# Side-chain replacements in an antibody Fv directed at a DUF1902 protein

Target, a DUF1902 domain-containing protein from Cyanophyceae: MATETSSHQLTITFNDGTVQTYVLMATQGDGTQMVSRLKSIMDSTLLTLEVENRLVMLPIANIRSIELTPSLPKLPDTVIRNVQLVT

Starting Fv: VH: EVQLVESGGGVVQPGGSLRLSCAASGFTVSSNIMHWVRQAPGKGLEWVSVIEPGGDDTYYADSVKGRFSISRDDSKNSLYLQMNSLRTEDTALYYCAKNTLEKNRRTKLWVLVMGVWGQGTTVTVSS VL: QSVLTQPPSASGTPGQRVTISCSGSSSIDDTYQMNWYQQLPGTAPKLLIYSRDNRLSGVPDRFSGSKSGTSASLAISGLQSEDEADYYCAATDSYNITVFGGGTKLTVL

The site spans the target's N-terminal loop (Ala2 to Ser7), a stretch from Val23 to Thr27, and Glu52 and Thr69. Binder residues are prefixed VH or VL and numbered sequentially along each chain; unprefixed residues belong to the target. All structures and effects are computed predictions, and no binding was measured. Each variant is built on and compared with the incumbent, the best design so far.

## VH Asn104→Asp, VH Leu112→Pro, VH Gly115→Asp and VL Tyr95→Asn

Predicted binding after these replacements is reduced. Beforehand, VH Leu112 packs against Met25, VL Tyr95 rests on Thr27, VH Asn104 grazes Glu4 and VH Gly115 has no stable contact. The variant cannot be placed reliably on the target. Losing two packing side chains may contribute, but no replacement can be singled out.

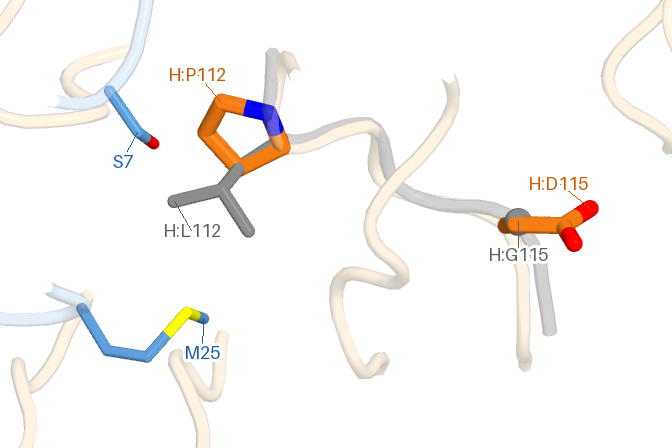
VH Leu112→Pro and VH Gly115→Asp with Ser7 and Met25, showing old side chains in gray, new ones in orange and target residues in blue. Throughout, dashed lines are the polar contacts of just the one model drawn; the discussion ignores those that don't recur across predictions.

## VH Ser31→Asn, VH Arg106→His, VH Trp110→Leu and VL Tyr32→Asn

This set is predicted to reduce affinity sharply. In the incumbent, VH Ser31 hydrogen-bonds to the Glu52 backbone, VH Arg106 forms a salt bridge with Glu4, and VL Tyr32 brushes Glu4. VH Trp110 covers Val23 and pairs its backbone with that of Ser7. Again no dependable pose emerges, so the cause remains unassigned.

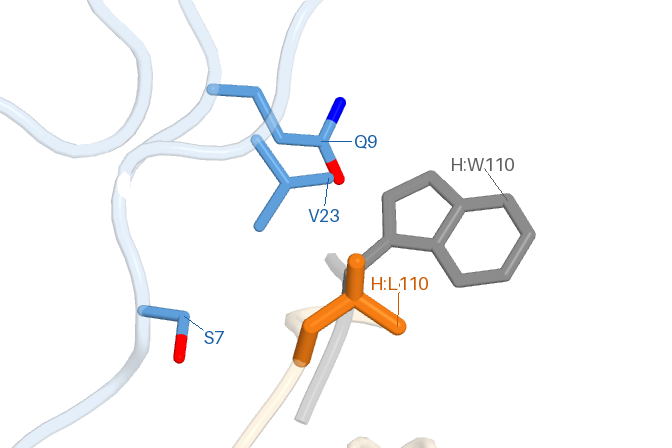
VH Trp110→Leu with Ser7, Gln9 and Val23.

## VH Glu52→Lys

This variant's predicted engagement with the target intensifies. In CDR-H2, the glutamate hydrogen-bonds to the backbone and side chain of Thr27. Lysine keeps the side-chain bond and adds packing, plausibly through its long aliphatic stem. VH Asp57 gains a hydrogen bond to Thr27 and the VH Trp110 backbone gains one to Gln9, while VH Leu101 leaves Met25. The lysine is carried forward.

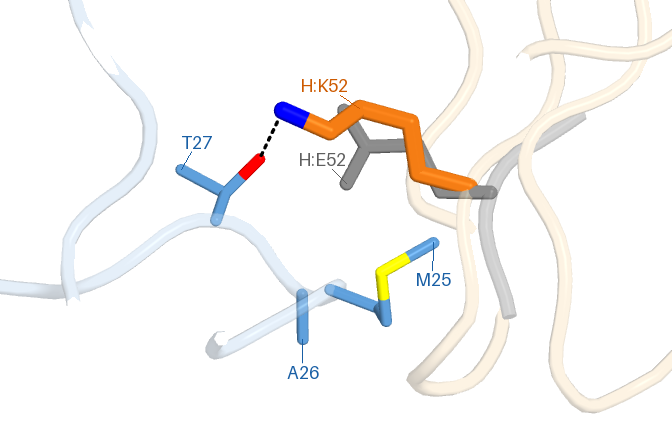
VH Glu52→Lys with Met25, Ala26 and Thr27.

## VL Thr31→Tyr

The replacement appears inconsequential for predicted binding. This CDR-L1 position keeps its backbone-to-backbone hydrogen bond with Thr5, although a second bond to Thr5 disappears, as does that between VL Ser51 and Glu4. The surviving bond needs no particular side chain, which may explain the tolerance. The threonine stays.

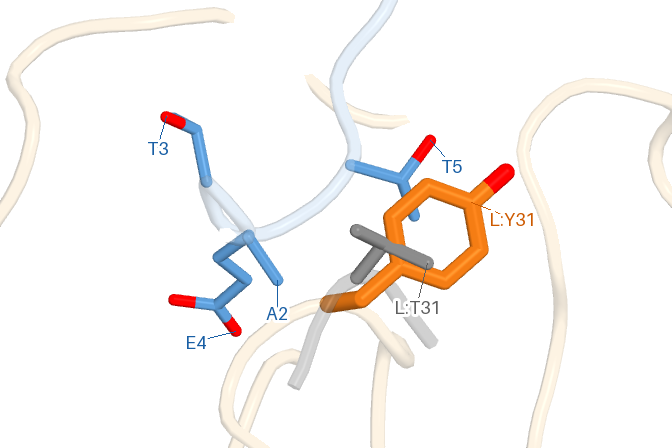
VL Thr31→Tyr with Ala2 through Thr5.

## VL Ser51→Phe

Phenylalanine makes modelled binding weaker. The CDR-L2 serine hydrogen-bonds to Glu4, whereas the ring only packs against Glu4 and Thr5. Despite some new packing elsewhere, the VH Arg106 salt bridge and the contacts of VH Trp110 with Ser7 and VH Val111 with Ser6 are lost. A bulky nonpolar group probably suits this polar segment poorly, and the serine is retained.

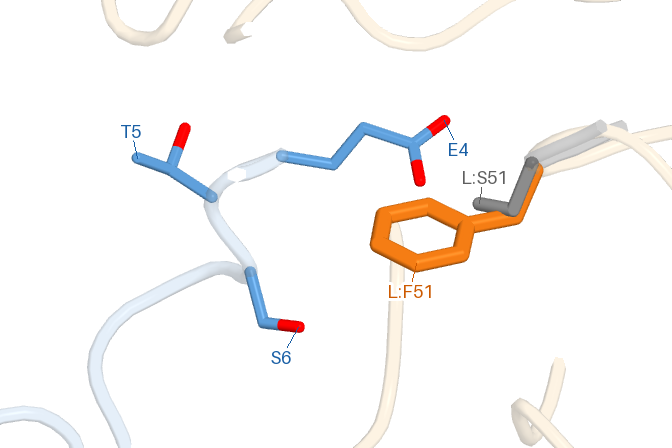
VL Ser51→Phe with Glu4, Thr5 and Ser6.

## VH Leu109→Asn

Predicted binding by this variant surpasses that of the incumbent. The CDR-H3 leucine lies against Ser6 and Thr69; asparagine instead packs against Gln9 and hydrogen-bonds to it, a natural pairing of two amides. Three further contacts form: VH Ile33 with Met25, VH Lys52 with Ala26, and a hydrogen bond from VH Tyr59 to Thr27.

The three contacts lost with VL Ser51→Phe disappear here too, so none seems indispensable. This variant becomes the incumbent.

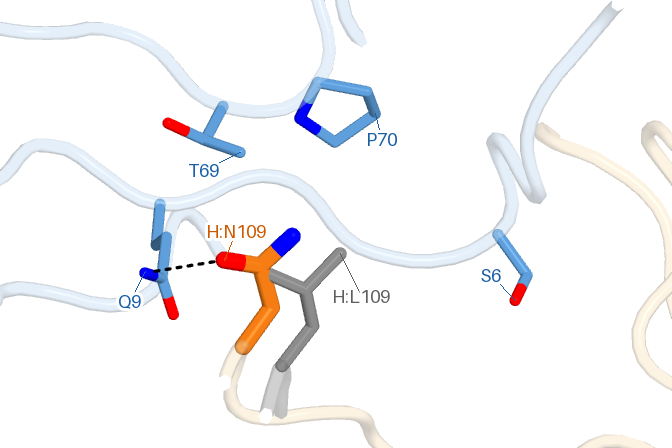
VH Leu109→Asn with Ser6, Gln9, Thr69 and Pro70.

## VH Ile33→Leu

Computed binding after this CDR-H1 replacement is greatly reduced. Both isomers pack against Met25, but with leucine the interface partly reverts. The Glu4 salt bridge and the VH Trp110 bond to Ser7 return, while the VH Asn109 bond to Gln9, the VH Tyr59 bond to Thr27 and the Ala26 packing vanish. Isoleucine's β-branched shape may support the better arrangement, and it stays.

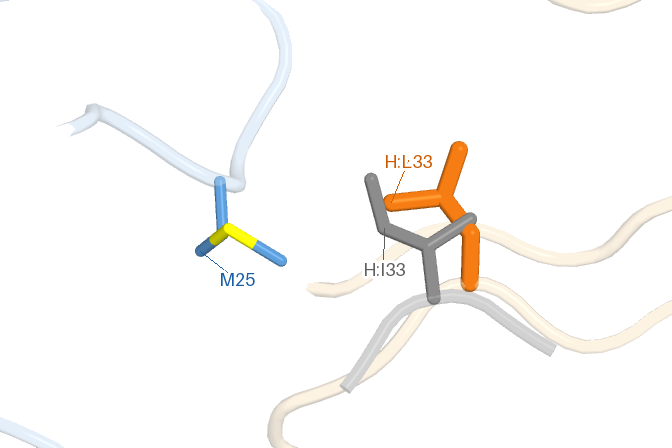
VH Ile33→Leu with Met25.

## VH Thr28→Tyr, VL Asp30→Ile, VL Thr31→Gln and VL Tyr95→Gly

Together these are predicted to lower affinity substantially. VH Tyr28 turns a marginal contact with Asn53 into packing and a hydrogen bond. However, the three VL positions lose their respective holds on Ala2, Thr5 and Thr27. The pose shifts, and VH Asn109 separates from Gln9. One peripheral gain apparently cannot offset these losses, and the set is dropped with individual effects unresolved.

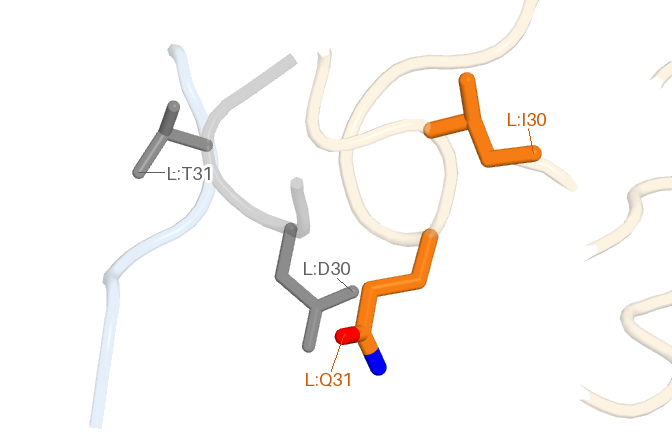
VL Thr31→Gln and VL Asp30→Ile, with the old binder superimposed on the new pose and no target residue near enough to draw.

## VH Leu101→Ile

This variant's predicted engagement fades. Either side chain packs against Val23 from CDR-H3, so the difference may lie elsewhere. Packing on Ala26 and Gln9 and the VH Tyr59 bond to Thr27 are lost, and new contacts with Glu52, Glu4 and Ser7 apparently fail to compensate. The incumbent is unchanged.

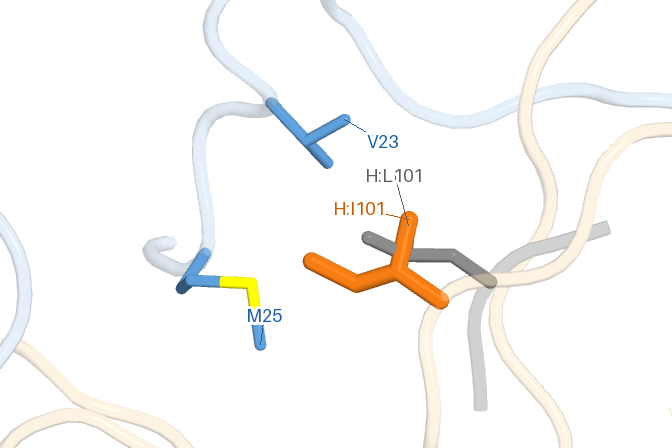
VH Leu101→Ile with Val23 and Met25.

## VH Arg105→Lys

This exchange appears neutral for computed binding. Neither residue makes a lasting target contact, and the CDR-H3 position keeps its positive charge. The arginine remains.

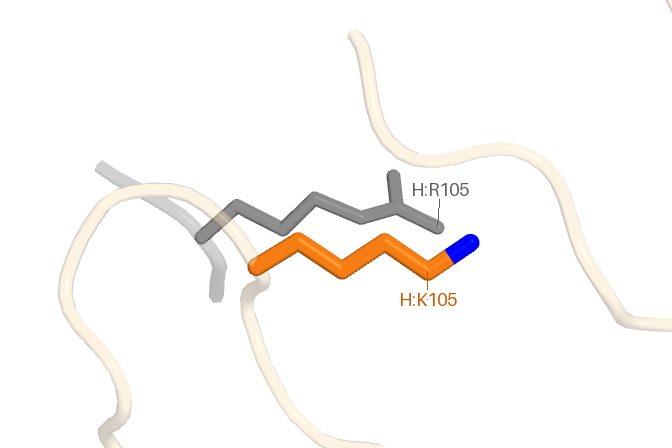
VH Arg105→Lys, with no target residue near enough to draw.

## VH Gly115→Asp

On its own, this CDR-H3 replacement makes predicted binding much weaker. Neither residue contacts the target steadily, yet VH Leu112 loses its backbone bond to Ser7 and its packing on Val23, and VL Thr31 stops packing against Thr5. The effect is presumably indirect and may depend on the surrounding loop sequence. The variant is set aside.

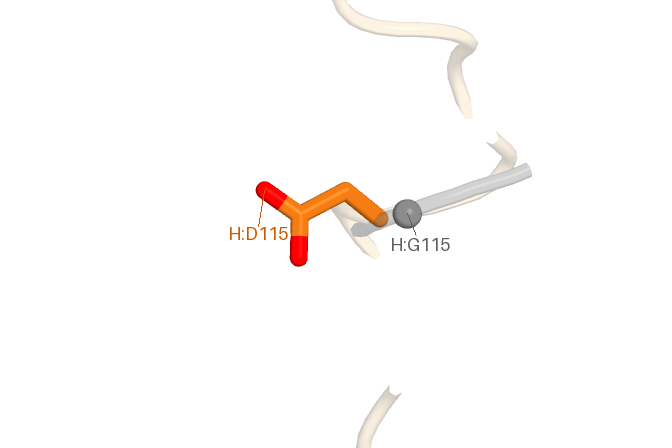
VH Gly115→Asp, with no target residue close enough to show.

## VL Thr92→Arg

Modelled binding by this variant trails the incumbent's by a wide margin. The CDR-L3 threonine only skims Ser6, and arginine only skims Thr5. The losses occur in VH, whose Ile33, Lys52 and Tyr59 give up contacts with Met25, Ala26 and Thr27 respectively. The long, charged side chain may disturb how the Fv sits, and it is not kept.

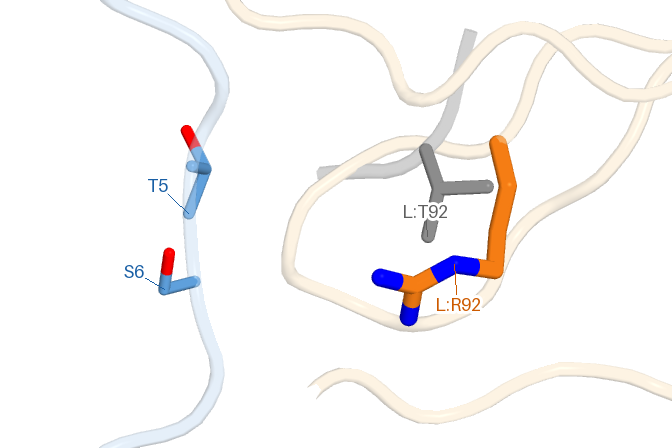
VL Thr92→Arg with Thr5 and Ser6.

## VH Leu101→Phe

Predicted binding after this replacement is reduced. Phenylalanine keeps the leucine's contact with Val23 and also reaches Met25. The contacts do not explain the decline, and the incumbent stands.

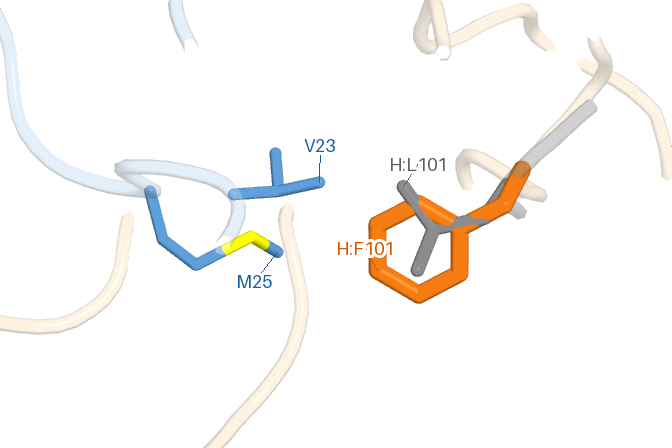
VH Leu101→Phe with Val23 and Met25.

## VH Leu101→Ile, VH Val111→Thr, VH Gly115→Asp and VL Leu56→Pro

This combination is predicted to enhance affinity. VH Val111 has only glancing contact with Glu4 and Ser7, whereas threonine, similar in shape but bearing a hydroxyl, hydrogen-bonds to Ser7. VH Leu112 gains packing on Ser7, and VH Ile101 maintains the Val23 contact. VH position 115 and VL position 56 have no stable target contact before or after.

VH Ile101 and VH Asp115 are each unfavorable alone, so their effects either depend on context or are outweighed here. The new hydrogen bond is a plausible contributor, but no variant isolates it. All four replacements are carried forward.

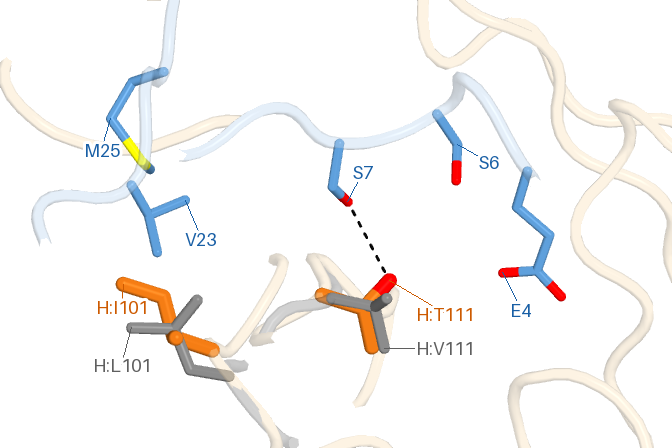
VH Val111→Thr and VH Leu101→Ile with Glu4, Ser6, Ser7, Val23 and Met25.

## VH Lys52→Asn

This variant's predicted engagement falls steeply. Asparagine still packs against Ala26 but loses the lysine's packing and hydrogen bond at Thr27. VH Asp57 also loses both bonds to Thr27, and VH Trp110 leaves Thr21. Glutamate and lysine both reach Thr27, so asparagine is probably too short. The lysine is retained.

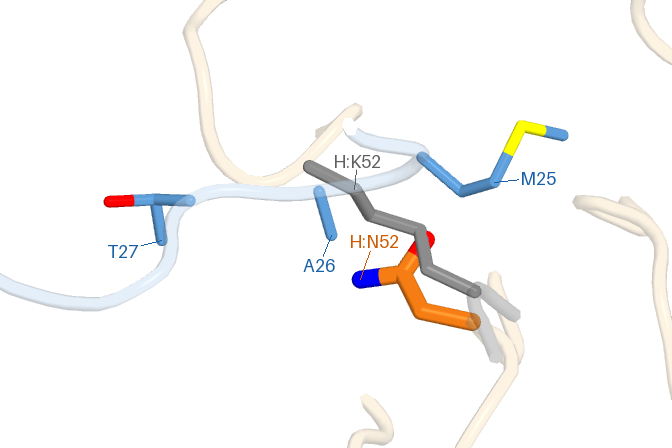
VH Lys52→Asn with Met25, Ala26 and Thr27.

## Final design and interface requirements

The best design carries VH Glu52→Lys, VH Leu101→Ile, VH Leu109→Asn, VH Val111→Thr, VH Gly115→Asp and VL Leu56→Pro. It is predicted to bind far better than the starting Fv, with moderate confidence in the modelled interface.

Final Fv: VH: EVQLVESGGGVVQPGGSLRLSCAASGFTVSSNIMHWVRQAPGKGLEWVSVIKPGGDDTYYADSVKGRFSISRDDSKNSLYLQMNSLRTEDTALYYCAKNTIEKNRRTKNWTLVMDVWGQGTTVTVSS VL: QSVLTQPPSASGTPGQRVTISCSGSSSIDDTYQMNWYQQLPGTAPKLLIYSRDNRPSGVPDRFSGSKSGTSASLAISGLQSEDEADYYCAATDSYNITVFGGGTKLTVL

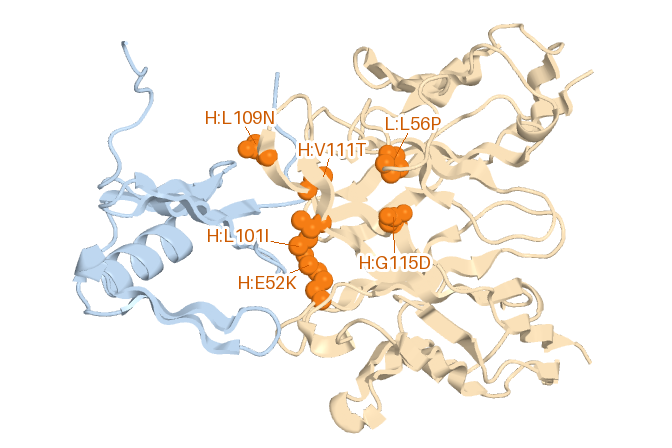
The final complex, with the target in pale blue, the binder in pale orange and side chains that differ from the start as orange spheres.

The predictions favor polar partners around Thr27: a long side chain at VH Lys52 that both packs and hydrogen-bonds, supported by VH Asp57 and VH Tyr59. The nonpolar patch at Val23 and Met25 is covered by VH Ile33, VH Pro53, VH Ile101, VH Trp110 and VH Leu112. Shape seems to matter there, since even exchanging isomers can be costly.

Along the N-terminal segment, the predictions favor compact hydrogen-bonding side chains: VH Asn109 at Gln9, VL Ser51 at Glu4 and, less certainly, VH Thr111 at Ser7. Backbone bonds from VH Trp110, VH Leu112 and VL Thr31 add to these, while the VH Arg106 salt bridge appears expendable.

They disfavor asparagine at VH 52, leucine at VH 33, phenylalanine at VH 101 or VL 51, and arginine at VL 92. VH Ile101 and VH Asp115 are favored only within the combination that brought them in.